Interviewer: The target is the bacterial Thoeris protein ThsB, a TIR-like domain-containing protein: MKSRAFVSFDYDNDAVLKEFLIGQAKLDDSPFWIADWSIKVASPGWKEEARRRIRASDVVVVLCGQHTDTAIGVDVEVKIAQEEGIPYFLLKGYKNTTCLKPKAAKSADKMYDWTWSNLKILIGGGR

The starting minibinder is: NPKLTKKLLKRIAKKIKILLTDVLENTKDEEITFGETPDSLIKMVKDDFGMDDNKASSSDDKSVIKEFFKIFAKLRKEKKARDAAANQ

The predicted pose of the binder on its target:
């Protein structure tokens, strides 16, 4: 049974990371699926829509890039996950560059290497 | 700066197939990563074919990633079938 994942990412800088995660989700042995993609951050009510989608999700996957600490949308989505009690984890999006946590992340939140092995463990609740 | 054409994508796919064949033969299925950083794989493929990495290339990245996973899924299925047949 696959976990429903909400994907939080810096829309302006890190769309390539989201596309890669979509590809992984479609593999036969993927432990997760991704239900909804399009939240127009500038639209009225986007935070309430994000809350509705996160509340319906089993897990939030945060894709961390070079500017994630200033990505307001990611900050809001992480805070919503914390408020709603939805598990989340942080993936390091780029191997050979510094990736930053969202400001809303807790100091104990690890940024994990983006491997298939880690992803399967993290989706299953391992930390 | 070149744009992603169907002809160029076919050449990129051949390189992807070579890389993934090597990965699948040398790595346990559950330990496979796709370069551990998705950007590294796409950048290397684009660098080999002289593609511009400016912001206007986001649809090209999507096409390359789709092709990557199409090839990966096919090769992985073939390897699983070979492994099953050899497990007598």
């Amino acid at each position: 049974m696959k976990s429903r994942a909400f994907v939080s990412f810096d829309y302006d800088n890190d769309a390539v990371l989201k596309e890669f995660l979509i590809g992984q989700a479609k593999l036969d042995d993927s432990p997760f699926w991704i239900a909804d993609w399009s939240i127009k951050v500038a639209s009225p009510g986007w935070k309430e829509e994000a809350r509705r989608r996160i509340r319906a999700s089993d897990v939030v996957v945060v894709l961390c890039g070079q500017h994630t600490d200033t990505a307001i949308g990611v900050d809001v989505e992480v805070k919503i996950a914390q408020e709603e009690g939805i598990p989340y984890f942080l993936l390091k999006g780029y191997k050979n560059t510094t990736c930053l946590k969202p400001k809303a992340a807790k100091s104990a939140d690890k940024m994990y290497d983006w491997t298939w092995s880690n992803l399967k463990i993290l989706i299953g609740g391992g930390r | 700066n070149p744009k992603l054409t169907k002809k160029l994508l076919k050449r990129i796919a051949k390189k992807i197939k070579i890389l993934l064949t090597d990965v699948l033969e040398n790595t346990k299925d559950e330990e496979i990563t796709f370069g551990e950083t998705p950007d590294s794989l796409i950048k290397m493929v684009k660098d080999d074919f002289g593609m511009d990495d400016n912001k206007a290339s986001s649809s090209d990245d999507k096409s390359v990633i789709k092709e990557f996973f199409k090839i990966f899924a096919k090769l992985r299925k073939e390897k699983k079938a070979r492994d099953a047949a050899a497990n007598q």

Every structure and binding outcome here comes from prediction, not measurement.

I'm deciding whether to order the variant with S to K at position 40. How does it compare with the start?

Designer: Predicted binding is about the same, so the start remains the running best. Serine only grazes target K95, and lysine finds no lasting partner.

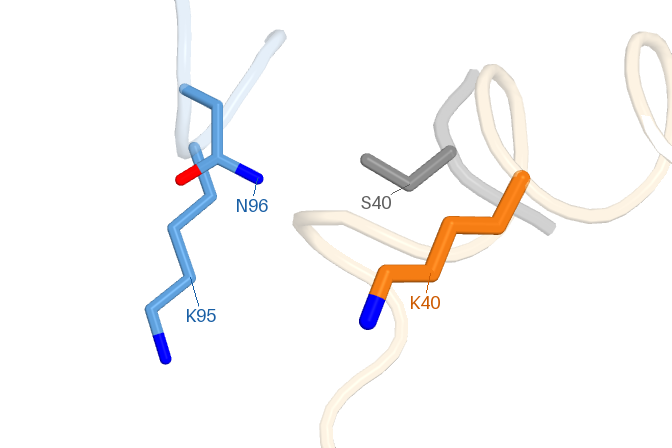
S to K at position 40 near target K95 and N96, with the old side chain gray, the new one orange and target residues blue. These views use one predicted model apiece and draw its polar contacts as dashes; only those that persist from model to model count as bonds in the text.

Interviewer: Does E to D at position 30 help or hurt?

Designer: Neither, in the prediction, so E30 stays. Aspartate gives this loop position a salt bridge with target K120, while binder F69 loses contact with target L27.

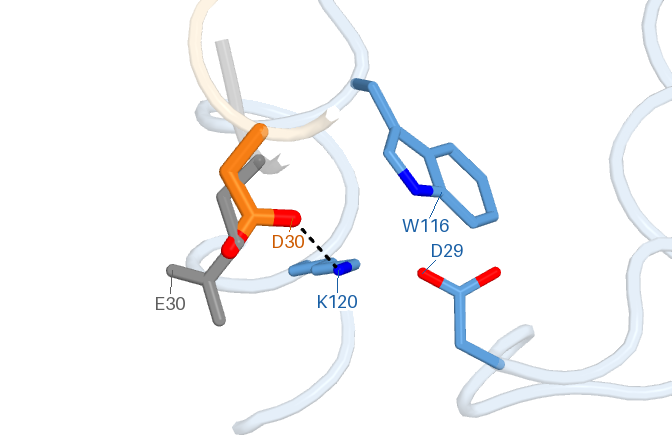
E to D at position 30, with target D29, W116 and K120.

Interviewer: With F to W at position 69, does the binder hold on any differently?

Designer: Yes, it is predicted to hold on far better, and this becomes the running best. From the third helix, both rings rest against target F20, G23, Q24 and L27, but tryptophan also hydrogen-bonds to the backbone of F20. Its larger ring and NH donor probably suit this site. The binder also shifts, bringing its E30 into contact with target W116 and K120, so the gain may not all be local.

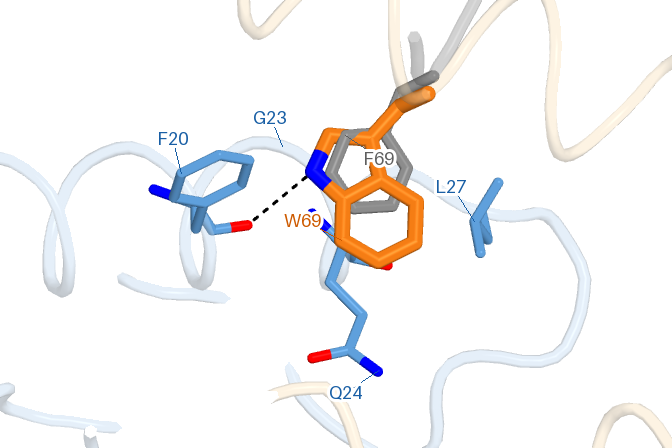
F to W at position 69, with target F20, G23, Q24 and L27.

Interviewer: Does D to E at position 39 leave binding unchanged?

Designer: Yes, computed binding is essentially unchanged, and the variant is set aside. Aspartate in the second helix lies against target Y94, which glutamate only brushes.

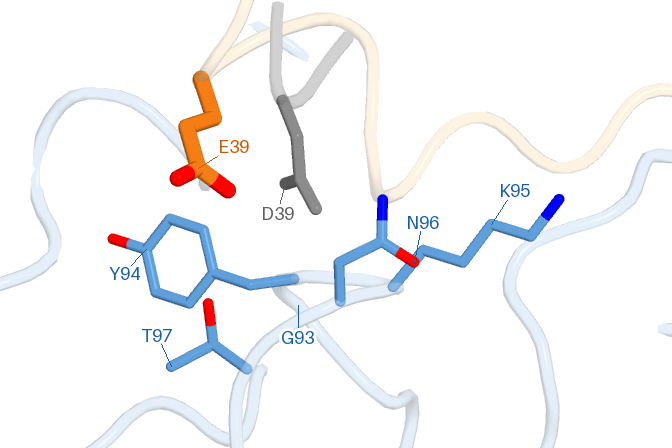
D to E at position 39, with target G93 through T97.

Interviewer: Is that substitution better or worse together with D to L at position 61?

Designer: Better; predicted binding improves, and both carry forward. Binder E39 rests against target Y94, and L61 meets target V16, where D61 has no stable contact. Since E39 alone changes little, the likely cause is leucine covering that hydrophobic valine.

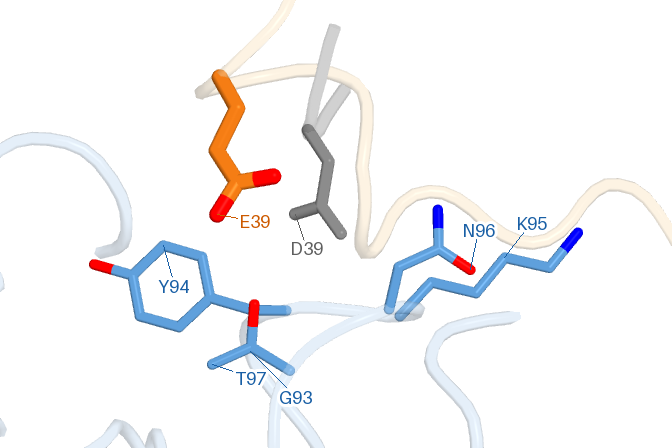
D to E at position 39 in the paired variant, with target G93 through T97.

Interviewer: Does P to L at position 38 help or hurt?

Designer: It helps in the model and joins the running best. Both residues touch target V16, L17 and F20, but binder E39 now hydrogen-bonds to the backbone of target K95 and N96, although some binder loop contacts disappear. Leucine may fill the hydrophobic patch better, or removing proline may let the helix settle.

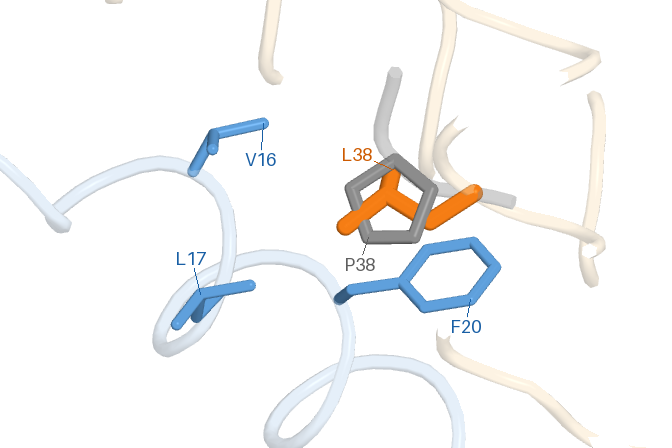
P to L at position 38, with target V16, L17 and F20.

Interviewer: If we swap in I to Y at position 32 and E to L at position 39, does the hold change?

Designer: Yes, the predicted hold is far weaker, so neither stays. Position 32 only skims the target either way. Leucine keeps contact with target Y94 but cannot make glutamate's hydrogen bonds to K95 and N96. That probably matters, though the tyrosine could share the blame.

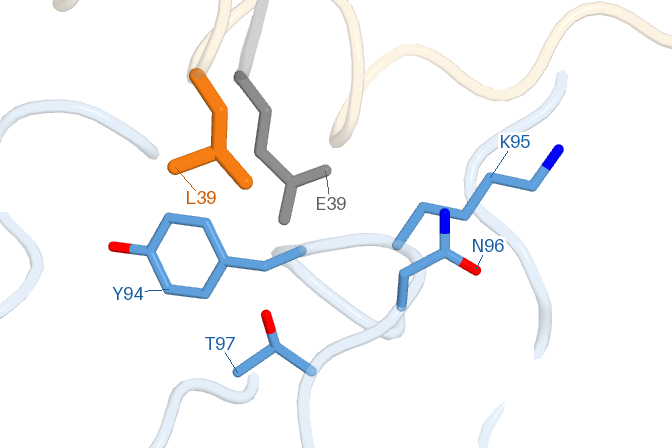
E to L at position 39, with target Y94 through T97.

Interviewer: Do E to K at position 39 and F to R at position 68 leave binding unchanged?

Designer: No, predicted binding goes down, and both are dropped. Lysine loses the target's Y94 to N96 loop, perhaps repelled by K95. Arginine still touches target F20, but puts charge beside a hydrophobic ring, and binder L61 leaves target V16. Either substitution could be responsible.

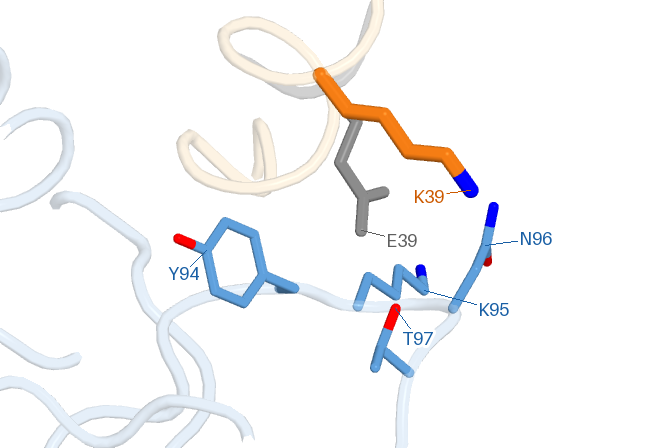
E to K at position 39, with target Y94 through T97.

Interviewer: Suppose I order E to D at position 30 with S to N at position 40. Better or worse?

Designer: Neither; expected binding is similar, and the running best stands. Aspartate retains glutamate's salt bridge to target K120 and backbone bond with S117, while position 40 stays disengaged.

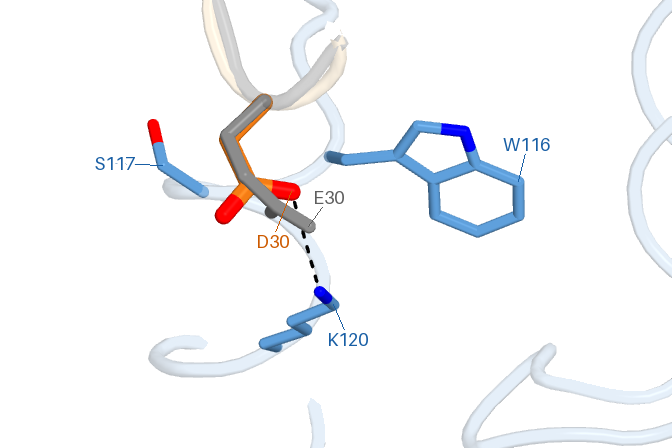
E to D at position 30, with target W116, S117 and K120.

Interviewer: Does W to N at position 69 help or hurt?

Designer: It hurts predicted binding, so W69 stays. Asparagine hydrogen-bonds to the backbone of target E19 and touches G23, but gives up F20, Q24 and L27. A hydrogen bond apparently cannot replace the broad ring.

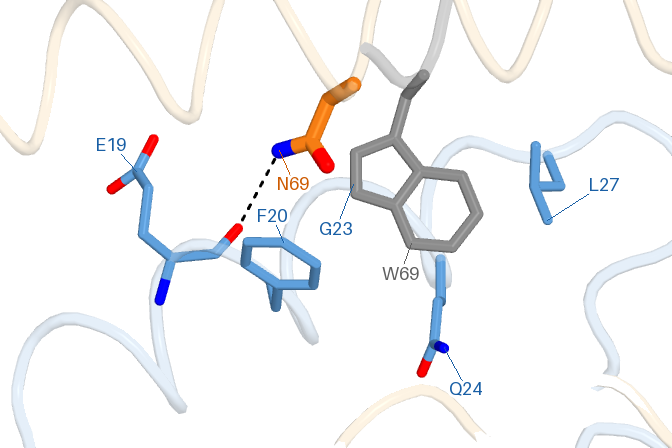
W to N at position 69, with target E19, F20, G23, Q24 and L27.

Interviewer: Does I to M at position 42 alter the hold?

Designer: Not really; the modelled hold is much as before, and I42 remains. Both side chains only graze target V16.

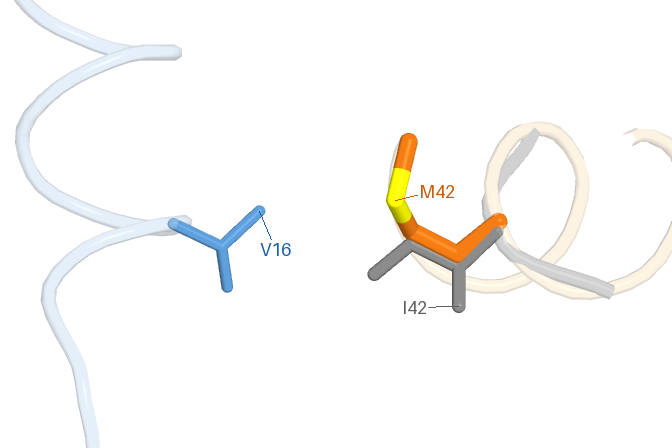
I to M at position 42, with target V16.

Interviewer: Is binding unchanged by L to K at position 38 plus E to M at position 39?

Designer: No, computed binding falls, and neither is kept. Lysine hydrogen-bonds to the backbone of target G93 but loses V16. Methionine touches target Y94 and K95 without glutamate's hydrogen bonds. Charge in the hydrophobic patch, the missing bonds, or both could explain it.

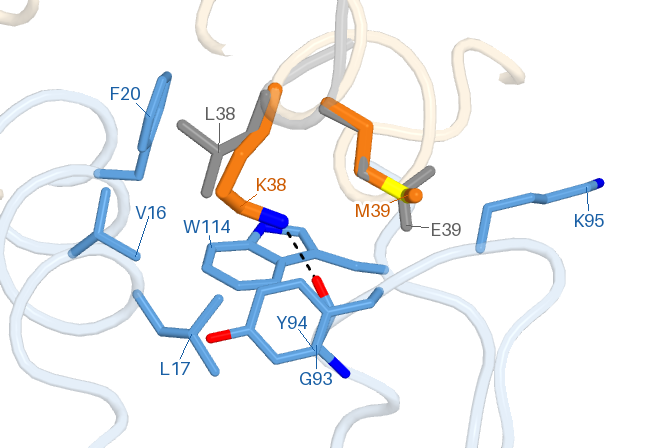
L to K at position 38 and E to M at position 39, with target residues including V16, F20, G93 and K95.

Interviewer: Does T to N at position 33 bind better or worse than the running best?

Designer: Better, by prediction, and it carries forward. Threonine only brushes target W114 and T115, whereas asparagine settles against K95, which may seat this binder loop more firmly.

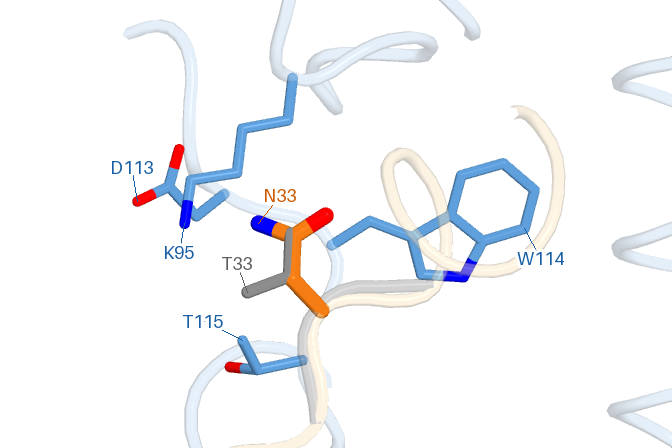
T to N at position 33, with target K95, D113, W114 and T115.

Interviewer: Does L to V at position 20 help or hurt?

Designer: Neither, in the model, so leucine stays. This first-helix position has no sustained target contact either way. A salt bridge appears between binder K80 and target D29, without evident benefit.

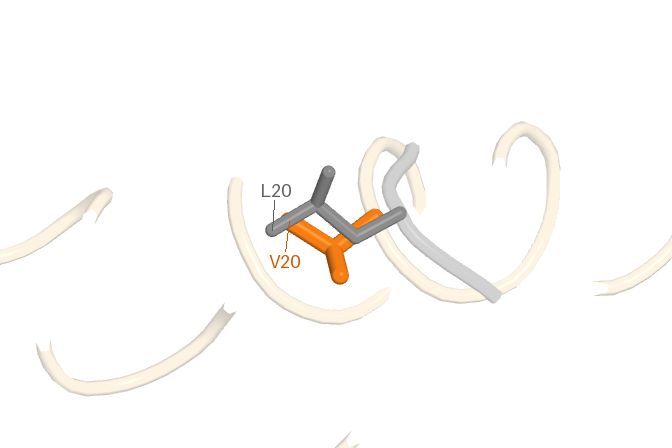
L to V at position 20, with no target residue close enough to draw.

Interviewer: Does the hold change with K to I at position 46, D to L at position 53 and K to R at position 80?

Designer: Yes, it is predicted to tighten, and all three join the running best. Binder R80 forms a salt bridge with target D29, L53 grazes target V16, and I46 has no lasting target contact, like all three old residues. Binder L38 and I42 also reach target Y94, and E39 bonds to the backbone of target T97. No single substitution can take the credit.

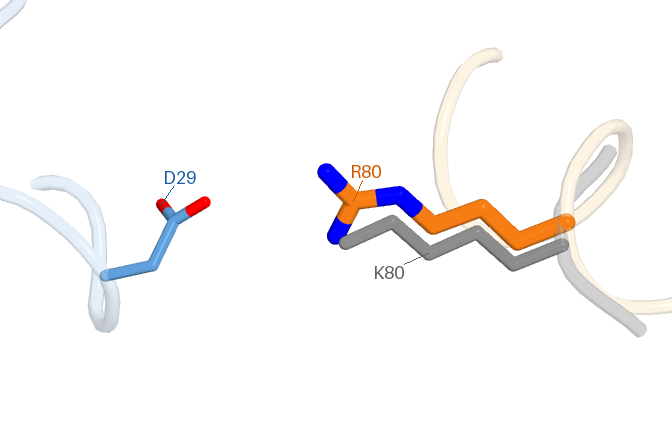
K to R at position 80, with target D29.

Interviewer: Does F to E at position 34 leave binding unchanged?

Designer: Yes, predicted binding is about level, so F34 stays. Glutamate loses the ring's contact with target F20, but keeps the backbone bond with W114 and hydrogen-bonds to W116, which may compensate.

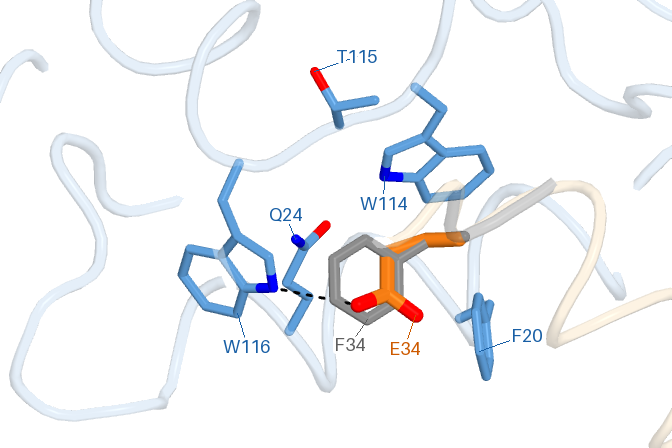
F to E at position 34, with target F20, Q24, W114, T115 and W116.

Interviewer: Which design is best overall?

Designer: The one carrying N33, L38, E39, I46, L53, L61, W69 and R80. It has a confidently modelled interface and is predicted to bind far better than the start: NPKLTKKLLKRIAKKIKILLTDVLENTKDEEINFGETLESLIKMVIDDFGMDLNKASSSDLKSVIKEFWKIFAKLRKEKRARDAAANQ

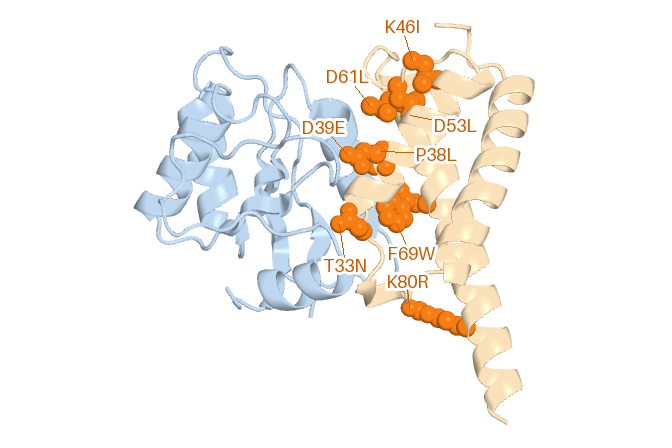
The final complex, with the target pale blue, the binder pale orange and side chains that differ from the start as orange spheres.

Interviewer: What does this target want from a binder?

Designer: The predictions favor hydrophobic cover along the target's V16 to L27 stretch: above all tryptophan at binder position 69, then leucines at 38 and 61, alongside I65, F68 and F72. At the target's Y94 to T97 loop, they favor a hydrogen-bonding glutamate at binder position 39 and asparagine at 33. Salt bridges join binder E30, E36 and the R76 and R80 pair to target K120, K95 and D29, respectively.

Binder positions 20, 30, 34, 40 and 42 tolerate the substitutions tried. The predictions argue against a small polar residue at 69. Less certainly, because these come in pairs, they also argue against positive charge at 38, 39 or 68, and against a hydrophobic replacement for E39.